A tryptophan on one of the target's strands is the most distinctive residue of this site, which otherwise consists mostly of loops and short stretches of helix. The target is an acid phosphatase from an unclassified Candidatus Bathyarchaeota archaeon, possibly just one domain of it, and the binder is a helical minibinder of 83 residues. Every structure and effect described here is a model's prediction, and none has been checked by experiment.

Target sequence: MGIRLIILDGDGVLWDHQDLSALSLPFSLIDQDTIVDANGEKVCLIRGIRELLKSLVKQGVIVTLASWNKPEHVTWALQLFRIDRYFRVVEARFHPEKHLMIKSILKRLIDEGVTLGPNEILYVDDRTVHLVNVRKEVGDVHFLQMHVDIKNPLEIVKYLRAQGRRR

Starting binder: FSREALDAIDWFRILAKHYVRTGKEHVLEKMISFMALVISLFPNPDDYKAIYLETIKELNDDERRVMKRVLREGLELYEKKQQ

Backbone model:
Amino acid sequence: MGIRLIILDGDGVLWDHQDLSALSLPFSLIDQDTIVDANGEKVCLIRGIRELLKSLVKQGVIVTLASWNKPEHVTWALQLFRIDRYFRVVEARFHPEKHLMIKSILKRLIDEGVTLGPNEILYVDDRTVHLVNVRKEVGDVHFLQMHVDIKNPLEIVKYLRAQGRRR
Amino acid sequence: FSREALDAIDWFRILAKHYVRTGKEHVLEKMISFMALVISLFPNPDDYKAIYLETIKELNDDERRVMKRVLREGLELYEKKQQ
């Protein structure tokens, strides 16, 4: 077994906005892949995300979110885009310590009877600043930087397939 | 600069421009917390100051004033956490 858990960031990974919490609630859906805030600022789901999430769940990969954002903003976006159902755990907190969010995700999974080693975890973020503390406090997880290591979300599926073939 | 330092530089530039454009205090709060994180990753003053100096090279005067405040308050926040 290769990767069993994926931990996704929100900003720059799921949607194209870099700071969802700067937007004004309420959000409204304009079309399947576009929401707008109270002031007319738009946020688009990144192309390929729906296909990725469906593929991950179909493969039995646990999908989770760790986001430096206000929980309300994240909840609105996930529900309006109708992608909330793919996420087994959502950790959104308005502080920079992503490793603590990831540790919380892992504790929730342990409470649900799922124990994972770092080599079974893929962390995906468009930022690298959090990786140092994640590796110190969680372990040597797989990491892909969105828009640098991969150009589109579906390359994650290819990465998972390659990891599953290393036996 | 390391991959993490380059990422911090890029993100500060984006956030500084965003704060000046919008005036949203949540953005400033995020920047101060982020600076404290960056200082914790690069605690040698030569290193986090180099990140700061590189960041401001592509900023206008208003954005530079924001970054100066962010450095000061980020360092204060970092030092408070060490106590």

The binder meets that tryptophan, Trp68, and its surroundings mainly through helices 1 and 2. Mutations are always in the binder. Each design is made from and compared with the current lead, initially the starting binder.

Lys30, in helix 2, forms a salt bridge with target Asp19, hydrogen-bonds to the backbone of Trp68, and lies against Trp68 and Phe94. What does Lys30Phe do?

Predicted affinity falls sharply, and the lead is unchanged. The model finds no reliable binding pose. A phenyl ring could suit the aromatic neighbors, but it probably cannot make up for the amino group's polar bonds.

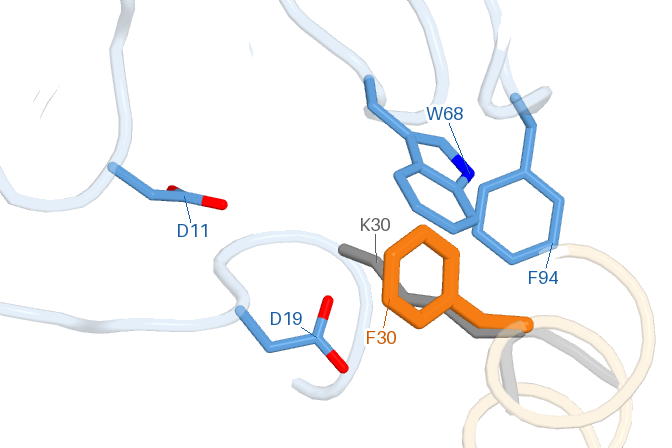
Lys30Phe laid onto the earlier pose near target Asp19, Trp68 and Phe94, with the old side chain gray, the new one orange and target residues blue. Throughout, dashed lines are the polar contacts of just the one model drawn; only those that persist from model to model count as bonds in the text.

What happens when Lys30His, at that same position beside target Asp19 and Trp68, is paired with Leu41Phe, where the helix 2 leucine touches target Val132?

The design underperforms badly in silico and is dropped. The binder shifts, leaving His30 against target Pro96 and Glu97, while Phe41 still meets Val132. Histidine, shorter and mostly neutral, may be a poor partner for Asp19, though either mutation could contribute.

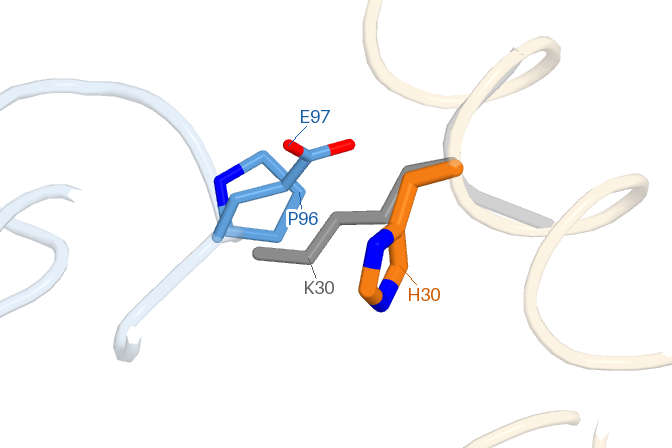
Lys30His near target Pro96 and Glu97, with the old binder laid onto the new pose.

Asp10, in helix 1, makes a salt bridge with target Arg127. How does Asp10Thr fare?

It is predicted to weaken binding and is not kept. Thr10 has no lasting contact with the target, and binder Asp7 also loses its salt bridge to Arg127. The arginine appears to favor acidic partners.

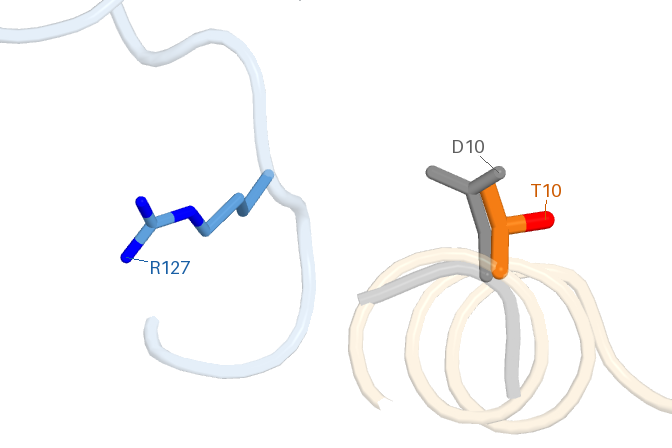
Asp10Thr beside target Arg127.

Arg3, early in helix 1, rests on target Thr128 and Gln145, hydrogen-bonds to Gln145 and pairs with Asp149. What follows from Arg3Gln?

Predicted affinity falls, so the lead stays. Gln3 only grazes Thr128 and Gln145, and binder Asp7 gains bonds to the target loop but loses Val129 and its salt bridge with Arg127. A shorter, neutral side chain may suit this spot less well.

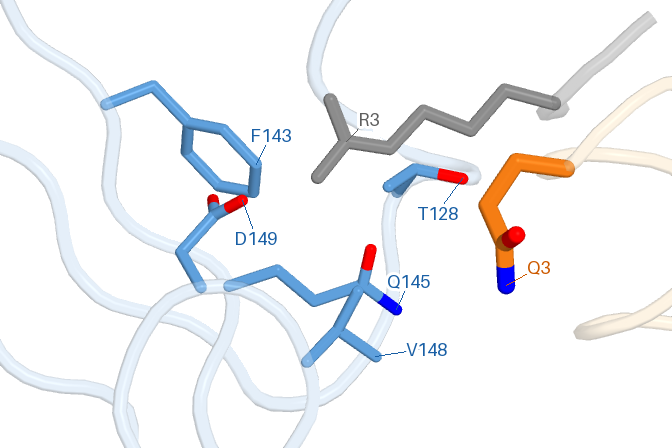
Arg3Gln with target Thr128, Gln145 and Asp149.

Asp7, in helix 1, lies against target Arg127 and Val129, forms a salt bridge with Arg127, and hydrogen-bonds to the backbone of Thr128 and Val129. What is the effect of Asp7Trp?

The mutation is predicted to be severely damaging and is discarded. No dependable pose emerges. A small carboxylate can accept backbone hydrogen bonds while countering the arginine's charge, and a bulky indole presumably does neither.

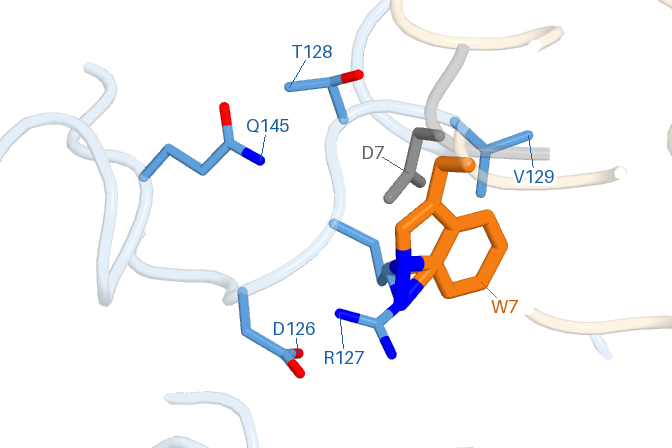
Asp7Trp with target Arg127, Thr128 and Val129.

Lys30 bonds to target Asp19 and Trp68, while Leu37, farther along helix 2, sits on target Pro96. How do Lys30Ile and Leu37Met perform together?

They are predicted to impair binding greatly, and neither is retained. The model cannot place the binder with confidence. Losing the lysine's polar bonds could be explanation enough, so little can be concluded about methionine.

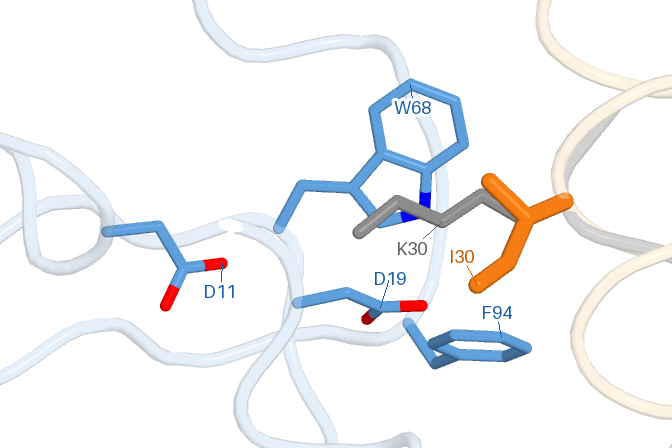
Lys30Ile laid onto the earlier pose, near target Asp19, Trp68 and Phe94.

Phe34, in helix 2, contacts target Trp68 and Val129, and Leu41 contacts Val132. What comes of Phe34His with Leu41Val?

This design underperforms in silico and is set aside. His34 keeps Trp68 and hydrogen-bonds to Arg127 but leaves Val129, while Val41 still reaches Val132. Binder Asp10 loses its salt bridge. A polar ring may fit this hydrophobic patch poorly, although the mutations cannot be judged separately.

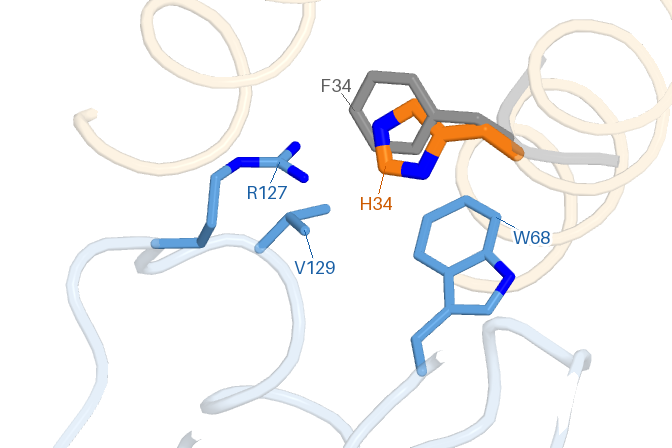
Phe34His with target Trp68, Arg127 and Val129.

What does Leu37Trp alone do to the position that rests on target Pro96?

Predicted affinity falls steeply, and the lead stands. Trp37 leaves Pro96 for target Glu97, His99, Val129 and Asn133, and Lys81 in the binder's helix 4 loses its salt bridge to Glu97. The ring is probably too large for the leucine's space, despite all that it touches.

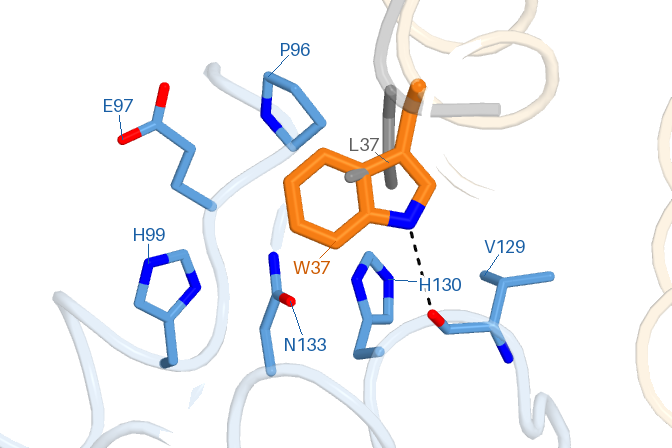
Leu37Trp among target Pro96, Glu97, His99, Val129 and Asn133.

His26, near the start of helix 2, touches target Ser21, Ala22 and Phe94 and hydrogen-bonds to the backbone of Ala22. How does His26Ser compare?

It is predicted to improve binding and becomes the current lead. Ser26 retains contact with Phe94, while binder Val27 now meets Ala22 and Ser33 meets Trp68. The smaller side chain may let helix 2 settle more snugly.

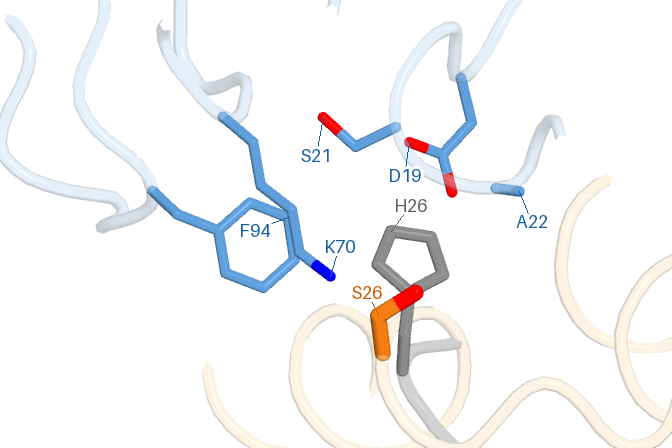
His26Ser with target Ser21, Ala22 and Phe94.

In this lead, Glu29 of helix 2 lies against target Phe94. What does Glu29Gln bring?

Predicted affinity is essentially unchanged, and the lead keeps its glutamate. Gln29 touches Phe94 too, suggesting that the contact depends on shape more than charge.

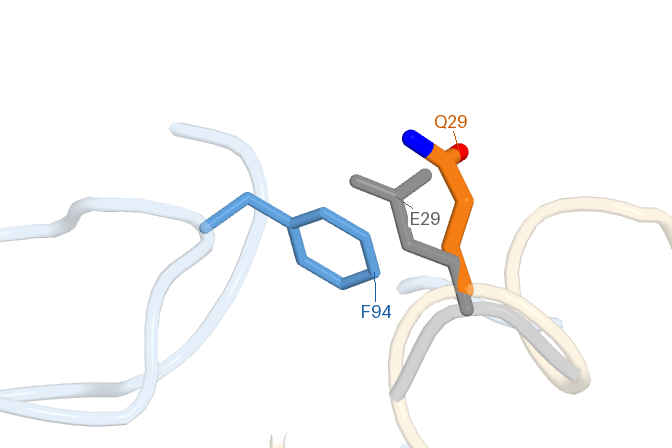
Glu29Gln beside target Phe94.

Val27, in helix 2, rests on target Ala22. What is the result of Val27Lys?

It is predicted to weaken binding greatly and goes no further. Lys27 keeps Ala22 and adds a salt bridge to target Asp19, while binder Ser33 loses Trp68. The contacts do not readily explain so large a drop, though the new lysine might compete with Lys30 for Asp19.

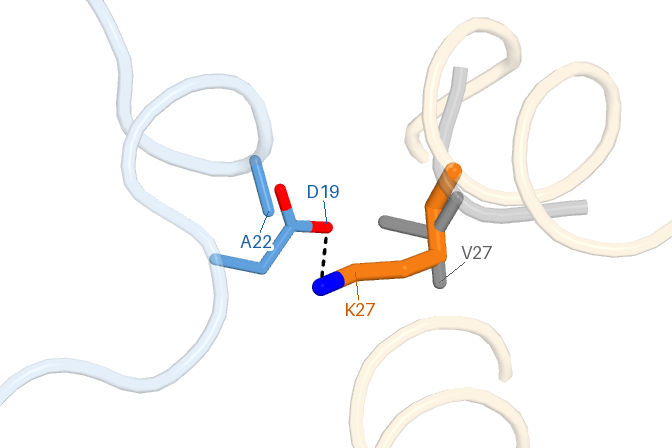
Val27Lys with target Asp19 and Ala22.

Lys30 still bonds to target Asp19 and the Trp68 backbone and lies along Phe94. How does Lys30Val fare in this lead?

It underperforms heavily in silico and is rejected. No trustworthy pose is found. Valine is short and uncharged, so it likely supplies neither the reach nor the polar bonds.

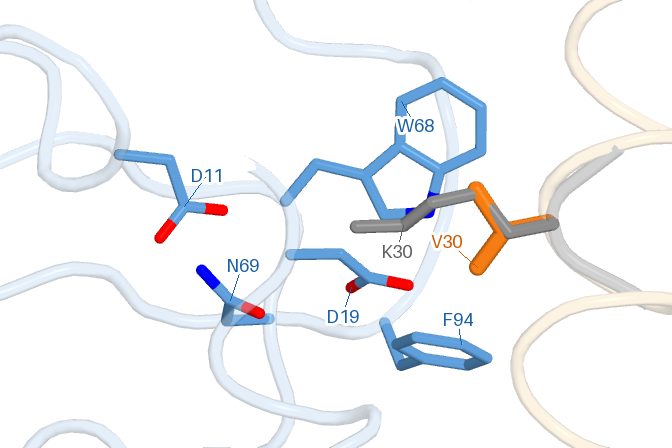
Lys30Val laid onto the earlier pose, near target Asp19, Trp68 and Phe94.

Arg3 contacts target Thr128, hydrogen-bonds to Gln145 and pairs with Asp149. What happens with Arg3Lys?

Predicted affinity rises, and this design takes over as the current lead. Lys3 stays on Thr128 without the bonds to Gln145 and Asp149. Binder Glu4 gains target Val129 and Val132, and Asp7 recovers a bond to the Val129 backbone that was lost with His26Ser. Since glutamine fared poorly, a long cationic side chain may matter more than the particular salt bridge.

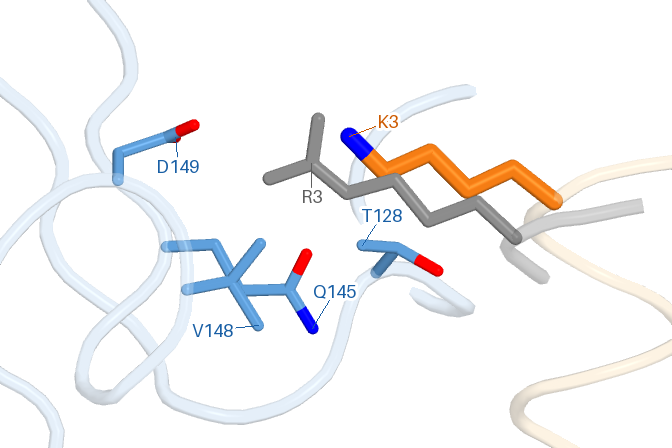
Arg3Lys with target Thr128, Gln145 and Asp149.

With Lys3 in place, what does Lys30Leu do to the residue that pairs with target Asp19 and contacts Trp68 and Phe94?

The mutation is predicted to be highly damaging, leaving the lead as it is. The binder has no convincing pose. As with phenylalanine and valine, hydrophobic surface apparently cannot replace the charged tip.

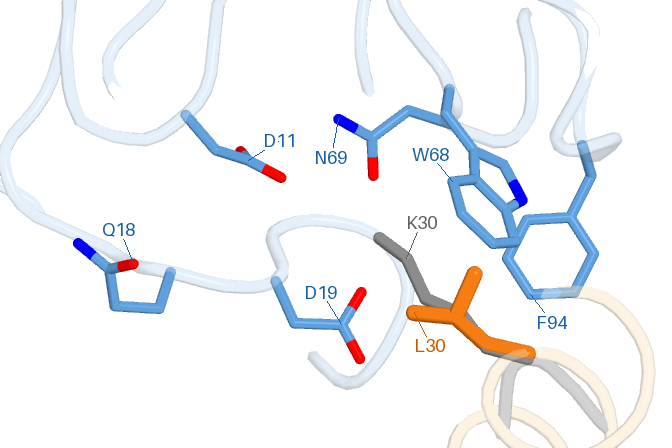
Lys30Leu laid onto the earlier pose, near target Asp19, Trp68 and Phe94.

Binder Lys24, in the loop between helices 1 and 2, now hydrogen-bonds to target Ser24. What is the effect of Lys24Leu?

It is predicted to be tolerated, with no clear gain, and is not adopted. Leu24 rests on target Ala22 instead, while binder Lys30 loses Phe94 and its bond to the Trp68 backbone. The new packing may offset those losses.

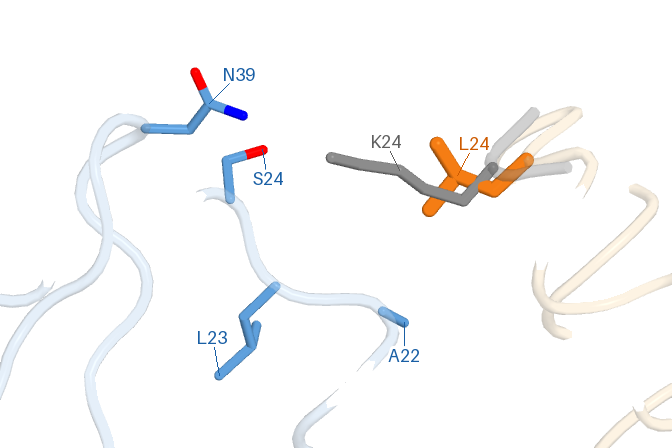
Lys24Leu with target Ala22, Leu23 and Ser24.

Binder Trp11, in helix 1, touches target Trp68, Arg127 and Val129, while Phe34 touches Trp68 and Val129. How do Trp11Phe and Phe34Leu perform together?

The pair outperforms the current lead in silico and replaces it. Phe11 keeps only Arg127, and Leu34 holds Trp68 and Val129. Binder Ser26, Val27 and Ser33 regain target Phe94, Ala22 and Trp68, respectively. Smaller hydrophobic side chains may allow a closer fit, but neither mutation can be credited alone.

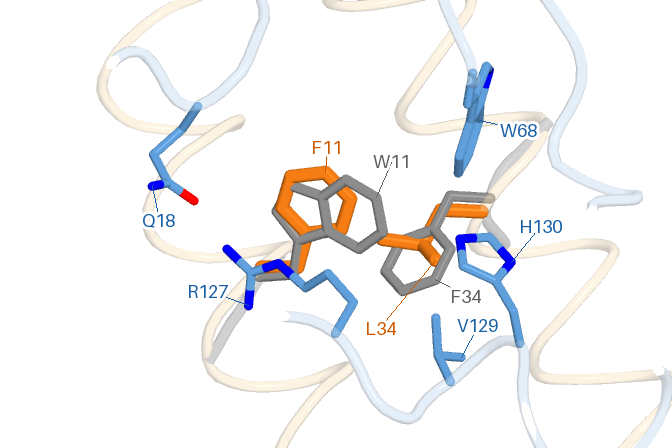
Trp11Phe and Phe34Leu with target Trp68, Arg127 and Val129.

Binder Arg21, in helix 1, only brushes target Glu41. What follows from Arg21Leu?

Predicted affinity hardly moves, so the arginine stays. Leu21 makes no persistent contact with the target, and this position probably contributes little either way.

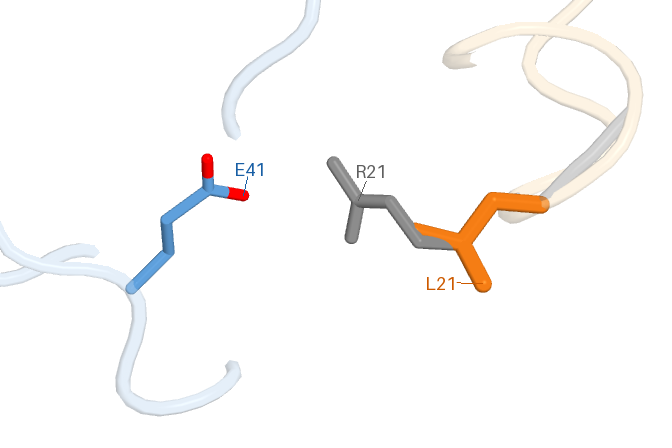
Arg21Leu near target Glu41.

Glu4, in helix 1, lies against target Val129 and Val132. How does Glu4Asp compare?

It is predicted to leave binding about the same and is not carried forward. The shorter Asp4 instead touches and hydrogen-bonds to target Thr128, seemingly an even exchange.

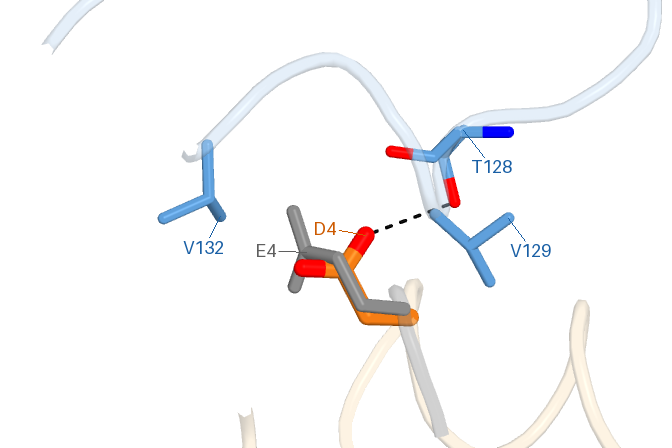
Glu4Asp with target Thr128, Val129 and Val132.

The best design overall carries Arg3Lys, Trp11Phe, His26Ser and Phe34Leu. It far outperforms the starting binder in silico, and its interface is modelled with confidence.

Final binder: FSKEALDAIDFFRILAKHYVRTGKESVLEKMISLMALVISLFPNPDDYKAIYLETIKELNDDERRVMKRVLREGLELYEKKQQ

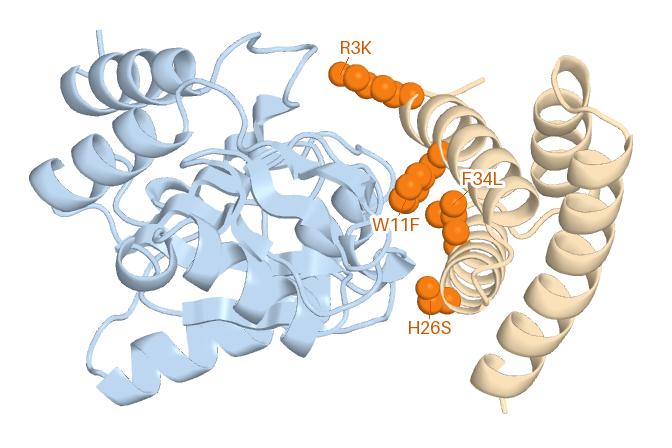
The final complex, with the target pale blue, the binder pale orange and side chains that differ from the start as orange spheres.

The predictions favor a binder held by charged side chains in both contacting helices. In helix 2, Lys30 reaches target Asp19 and the Trp68 backbone, and every design that replaces it fares far worse. In helix 1, Asp7 and Asp10 pair with target Arg127, and Asp7 also bonds to the backbone of Thr128 and Val129. Position 3 does best with lysine against Thr128.

Around these, the models prefer moderately sized side chains: binder Phe11 on target Arg127, together with Leu34 on Trp68 and Val129, plus Leu37 on Pro96, Val27 on Ala22 and a small Ser26 beside Phe94. Binder positions 4, 21, 24 and 29 tolerate the mutations tried. The predictions argue against tryptophan at 7 or 37, lysine at 27, and removing the charge at 3, 10 or 30. For this target, an added contact is no assurance of stronger predicted binding, and the gains come from trimming large side chains while the charged anchors stay in place.